Student: The target is acylphosphatase from Syntrophobacter fumaroxidans: MDKRRAHVWISGRVHGVAFRAYTQEAAYHLGIGGWVRNLPDGRVEAVFEGDADKVARMVEWCRKGSPMSRVTEVEVREEDFRGEFVRFEITFGRWGA

The starting design is an 81-residue minibinder: MSEHERKREELMRLMDQINDVLDRQYAGEYTPASIAEFEDLVRQYIAKAAELAGDPDIVARAKELLRRALEEFEKIRRANQ

Predicted complex (target, then binder):
Amino acid sequence: MDKRRAHVWISGRVHGVAFRAYTQEAAYHLGIGGWVRNLPDGRVEAVFEGDADKVARMVEWCRKGSPMSRVTEVEVREEDFRGEFVRFEITFGRWGA
Amino acid sequence: MSEHERKREELMRLMDQINDVLDRQYAGEYTPASIAEFEDLVRQYIAKAAELAGDPDIVARAKELLRRALEEFEKIRRANQ
């Protein structure tokens, strides 16, 4: 099974709409490791790591977002798989950048 | 939308609000007011999770997510001692 690590930035109405919480639950059900956080500029930032097909589904989920969200853009950067995550977490500033 | 789904959505919204307070505290707003806000949201979260007690998978998941939020709050508290 091919492995993948995707680093994403999500723009639109994505704060105050439970985007992070829904991302965490979607990642949990897909078996995806990584993290998600709100950025001060109004975007959401995340890293998804796991089976390539599951990561692809997670990225496509981000294009829809949470029920009350309105996603206008998802920027995706491919990164080398590192196998460093045992679960998916909401984080507060230490991840990414 | 079903009553069960409405309760699940409110649970998700409450966790998001908890995480918003943690963001503010991480950014420096660690005050008696933000602590009280965090504690009140946690109480609301526990109460909403209890309304879903008939679904043990949801309750177990809610307990795990709350534990993670409380761990993060503890880190912030220690950083401000």

Where do they meet?

Tutor: The structures here are computer models, and every effect on binding is predicted from them, not measured. The binder's first helix crosses target helix residues R20, A21, Y22 and E25, and reaches target I90 on a strand and A18 and F92 in loops. Binder D16, D20 and D23 form salt bridges with target R20. From the binder's third helix, R61 pairs with target E25 and lies against target Y28.

Student: What does the first trial, R8H/M12L, do?

Tutor: It is expected to give a stronger binder, and becomes the working design. In the first helix, R8 has no steady partner, while H8 grazes target E25. M12 rests against target A21, Y22 and E25, and L12 keeps Y22 and E25. The less flexible leucine may fit this surface at a lower cost in mobility, but the credit cannot be divided between the changes.

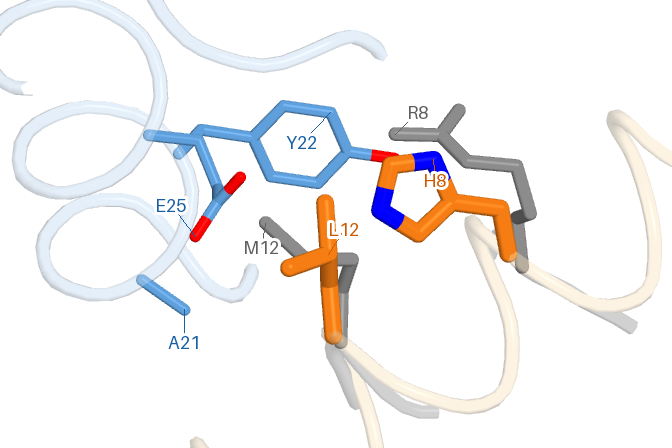
R8H/M12L beside target A21, Y22 and E25, with old side chains gray, new ones orange and target residues blue. In every panel, a dashed line is a polar contact in that particular model; only those that persist from model to model count as bonds in the text.

Student: What about H8R/D16S?

Tutor: The expected binding is about the same, so the working design stays. Arginine at binder position 8 gives up the light touch on target E25. S16, like the aspartate, hydrogen bonds to the backbone of target A18, but it has no charge to pair with target R20. That particular salt bridge therefore looks dispensable.

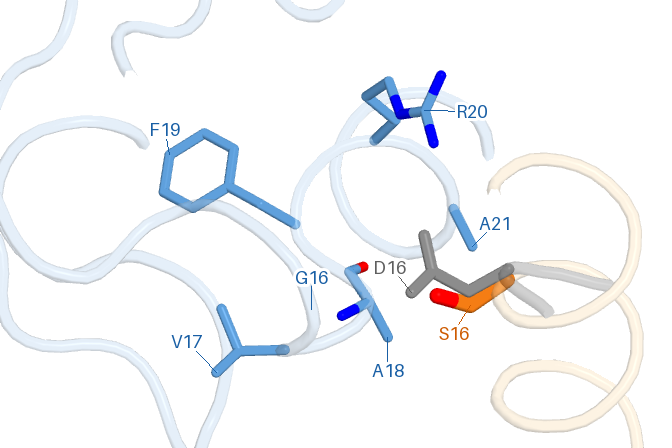
D16S with target residues G16 through A21.

Student: How does D23F/R61Y fare?

Tutor: This variant is expected to be a far weaker binder and is dropped. Aromatic rings replace the charges that pair binder D23 with target R20 and binder R61 with target E25. Losing those pairs is a plausible cause, but the binder cannot be placed reliably, so there are no new contacts to interpret.

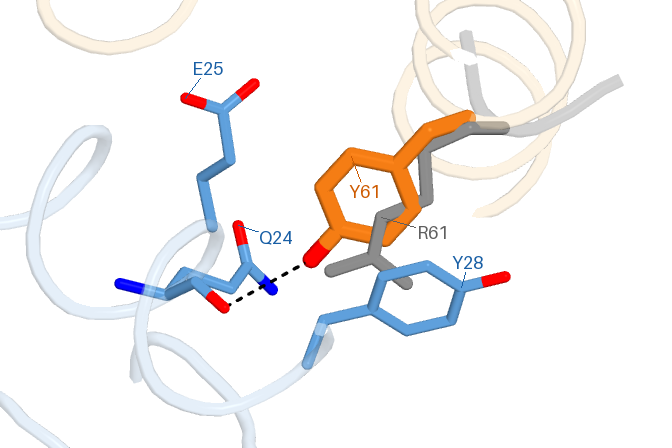
R61Y with target Q24, E25 and Y28.

Student: And N19L/D40E?

Tutor: Neither a stronger nor a weaker binder is expected, and the pair is not kept. Binder N19 lies against target I90 and F92, and leucine keeps both while also reaching target R20. Position 40, in the binder's second helix, has no lasting target contact with either acid.

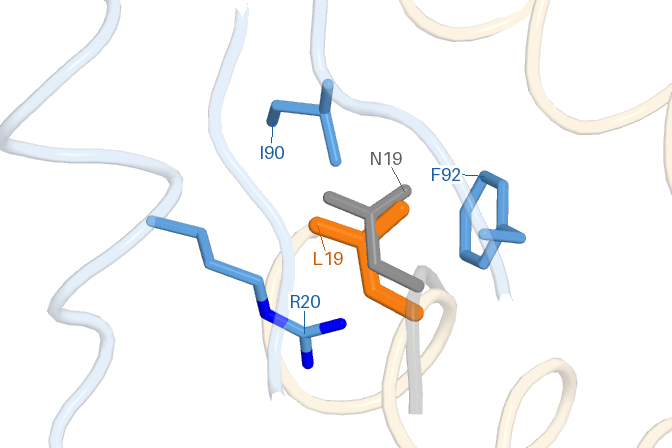
N19L among target R20, I90 and F92.

Student: What comes of R13D/L65S?

Tutor: A stronger binder is expected, and both changes enter the working design. In the third helix, L65 only brushes target Q24 and E25, whereas serine hydrogen bonds to Q24. A small hydroxyl group may suit that polar surface better than leucine does. Binder position 13 skims target A18 before and after, though its charge reversal could also matter. Elsewhere, binder D57 gains a hydrogen bond to target Y28.

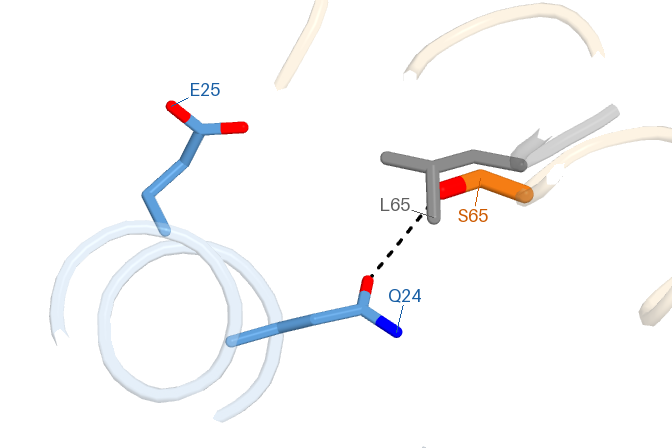
L65S next to target Q24 and E25.

Student: What does L22V/E64D do?

Tutor: It leaves expected binding roughly level, so neither change is carried forward. Valine at binder position 22 still meets target F92, suggesting that a smaller hydrophobic group is enough there. Shortening binder E64 removes only a glancing contact with target R87.

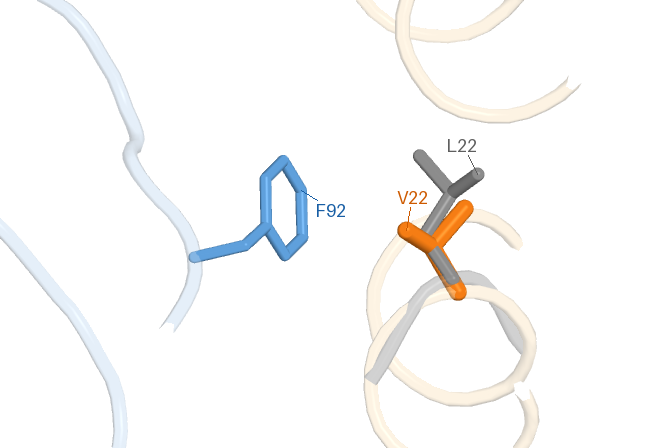
L22V beside target F92.

Student: How about D23Y/R68N?

Tutor: That is expected to be a much weaker binder, and it is set aside. Binder Y23 still touches target F92 but cannot make the aspartate's salt bridge to target R20. Binder N68 exchanges the arginine's salt bridge with target E89 for hydrogen bonds to target Q24 and the backbone of target I90. These neutral bonds apparently do not make up for the lost charge pairs.

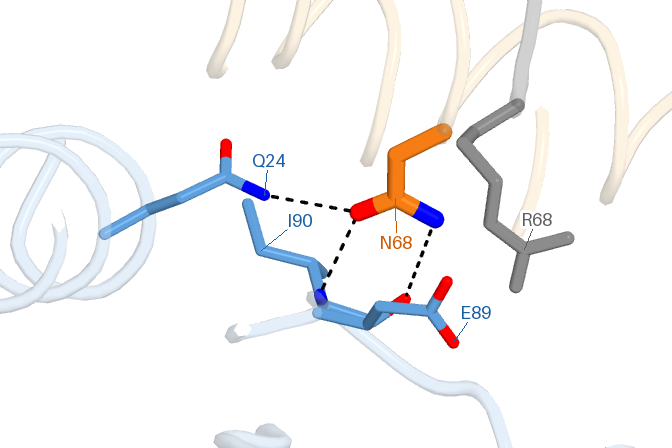
R68N with target Q24, E89 and I90.

Student: And D23Y/R61L?

Tutor: Again a far weaker binder is expected, and the working design stands. Binder L61 lies against target E25, Y28 and H29, but the salt bridge to E25 is gone, as is the one from binder position 23 to target R20. Each trial so far with a ring in place of D23 fares badly, which points to that aspartate. Each also removes a binder arginine, however, so its share is uncertain.

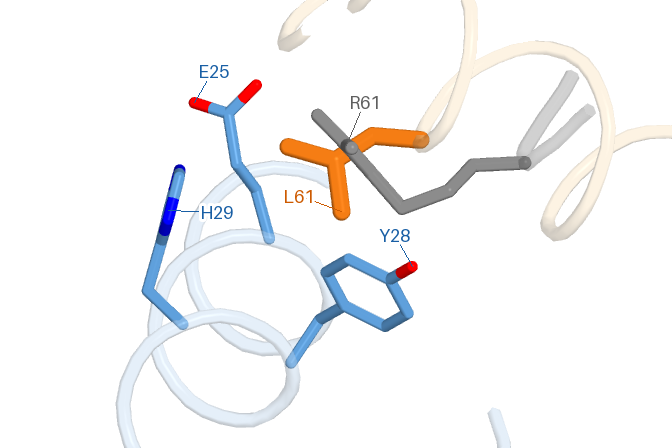
R61L beside target E25, Y28 and H29.

Student: What happens with E9H/D16G?

Tutor: The result is expected to be a stronger binder and becomes the working design. Binder E9 hardly reaches target Y22 and P67, while H9 settles against Y22 with a hydrogen bond involving the backbone. Glycine at binder position 16 surrenders the hydrogen bond to target A18 and the salt bridge to target R20. Meanwhile, binder D13 gains a hydrogen bond to target Y22, binder D23 gains one to target N38, and binder M15 meets target A21. Removing a side chain may let the helix seat differently, though neither change is seen alone.

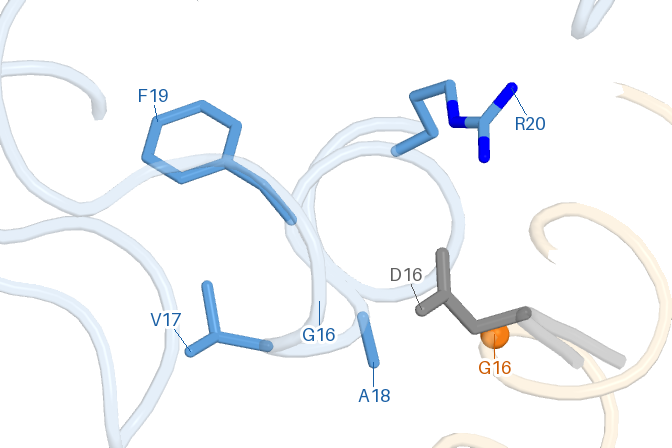
Binder D16G with target residues G16 through R20.

Student: Where does M15I/D20Y land?

Tutor: About even in predicted binding, so it is not adopted. Binder I15 makes less contact with target A21 than methionine does. Binder Y20 loses the aspartate's salt bridge to target R20 and instead rests on target H15 and G16. The new packing may offset the losses, or that bridge may contribute little.

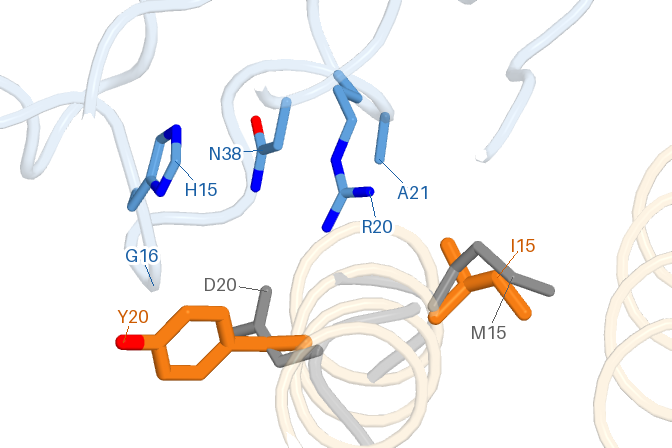
M15I/D20Y with target H15, G16, R20, A21 and N38.

Student: What about M15L/N19L?

Tutor: A comparable binder is expected, leaving the working design as it is. Binder L15 preserves the contact with target A21, as one might expect of a similar hydrophobic side chain. Binder L19 again adds target R20 to its neighbors I90 and F92, with no evident benefit.

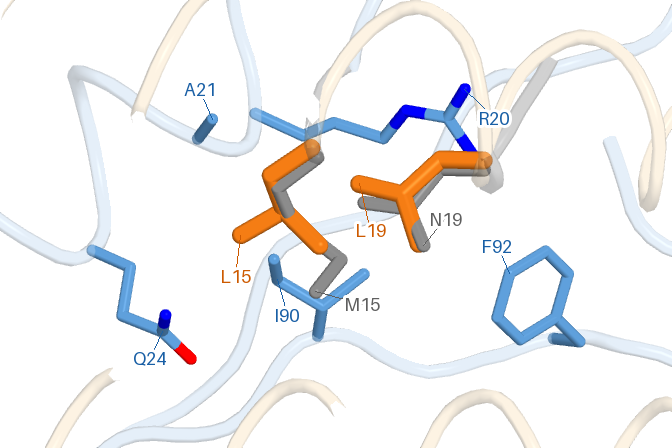
M15L/N19L with target R20, A21, Q24, I90 and F92.

Student: How does H8K/L12N turn out?

Tutor: It is expected to make a weaker binder and is discarded. In the working design, H8 hydrogen bonds to target E25, and L12 sits against target Y22 and E25. Binder K8 forms a salt bridge with E25 and binder N12 hydrogen bonds to it, but binder R61 loses its own bridge to that glutamate. The new polar groups may compete with R61, and asparagine probably covers the target's tyrosine ring less well than leucine.

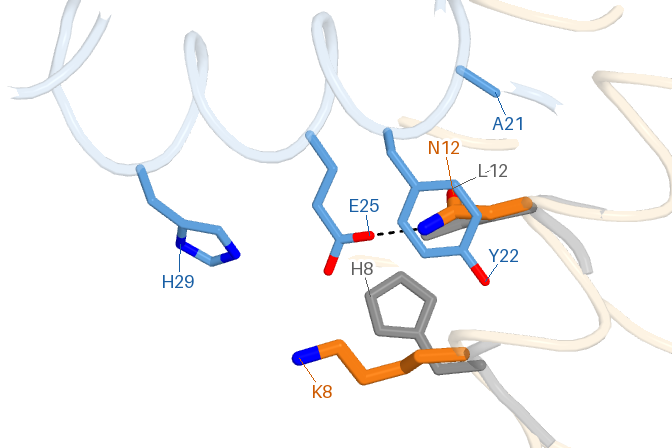
H8K/L12N near target A21, Y22, E25 and H29.

Student: And D13F/N19L?

Tutor: Predicted binding hardly moves, so the pair is left out. Binder D13 touches and hydrogen bonds to target Y22, whereas phenylalanine merely brushes target A18. Binder H9 still bonds to Y22, in a different way, which may cushion the loss. Binder L19 makes the same added contact with target R20.

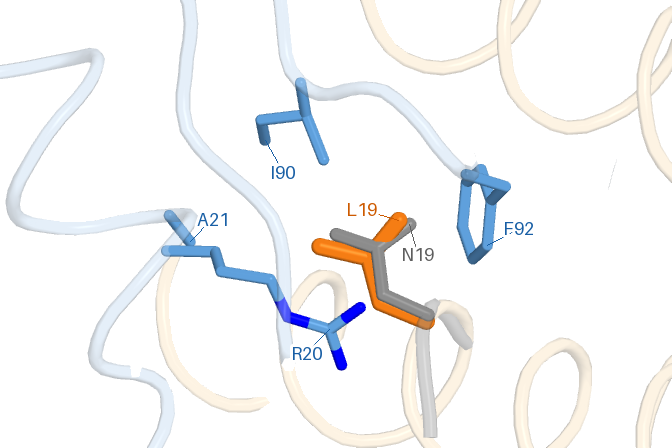
N19L with target R20, A21, I90 and F92.

Student: What does N19L/Q25M give?

Tutor: An equally strong binder is expected, and the working design is unchanged. Binder position 25 has no steady target contact as either residue, and L19 again lies among target R20, I90 and F92. Across four different pairings N19L brings no gain, so an extra contact need not improve predicted binding.

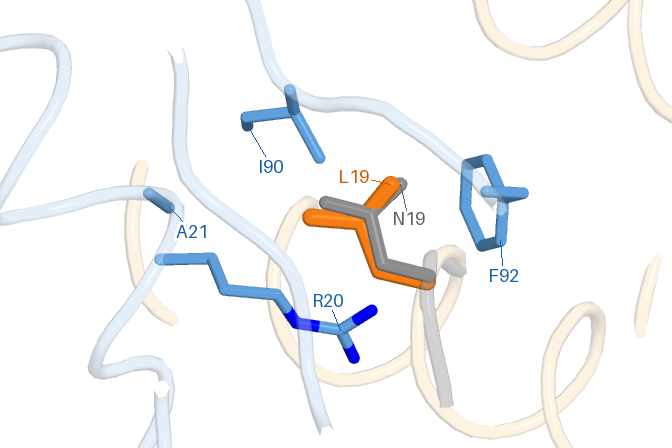
N19L beside target R20, A21, I90 and F92.

Student: How about H9D/E72L?

Tutor: This one is expected to be a weaker binder and is not kept. Binder D9 retains the histidine's contacts with target Y22, and L72, in the binder's third helix, touches target F92 as the glutamate does, so the direct contacts do not explain the decline. Elsewhere, binder Y26 loses target F92 and W95, and binder R68 comes near the like-charged target R87, either of which might contribute.

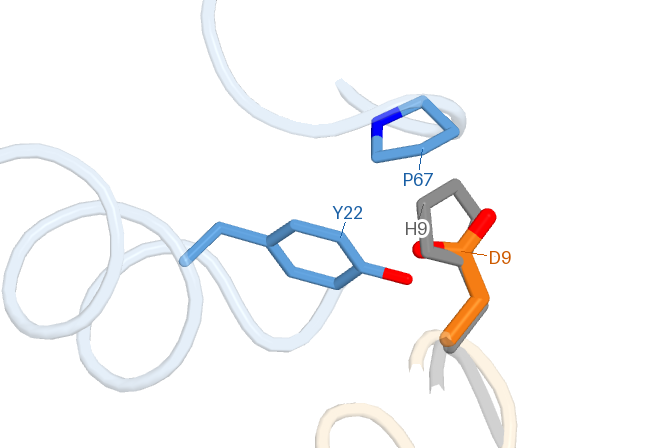
H9D with target Y22 and P67.

Student: Which design ranks best overall?

Tutor: The one carrying R8H/E9H/M12L/R13D/D16G/L65S. It is expected to be a far stronger binder than the starting design, and its interface is modelled with confidence. Its sequence is: MSEHERKHHELLDLMGQINDVLDRQYAGEYTPASIAEFEDLVRQYIAKAAELAGDPDIVARAKESLRRALEEFEKIRRANQ

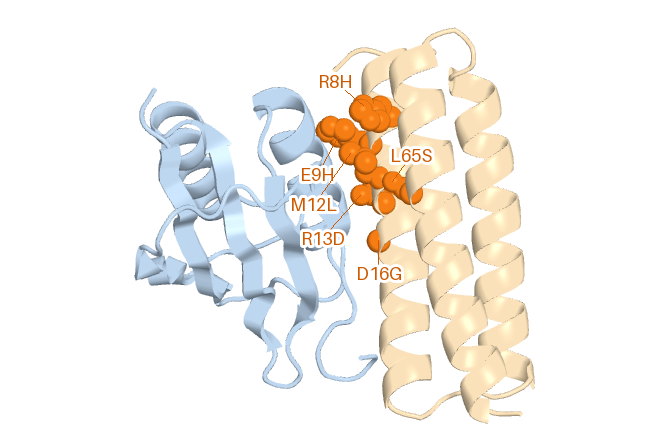
The whole final complex, with the target pale blue, the binder pale orange and side chains that differ from the start as orange spheres.

Student: So what does this target want from a binder?

Tutor: The predictions favor complementary charges around a packed surface: binder D23 facing target R20, binder R61 facing target E25 and Y28, and binder R68 facing target E89. Around target A21, Y22 and E25, they favor leucine at binder position 12 and a hydrophobic residue at 15, flanked by histidines at 8 and 9. Binder N19, L22, Y26 and E72 surround target F92, with leucine tolerated at 19 and valine at 22. The best design also has small residues where the start has larger ones: glycine at 16 near target A18, and serine at 65 bonding to target Q24.

The predictions argue against putting a ring at binder position 23 while removing R61 or R68, against crowding target E25 with lysine at 8 and asparagine at 12, and against H9D/E72L. Because the changes come in pairs, each preference for a single position remains an inference.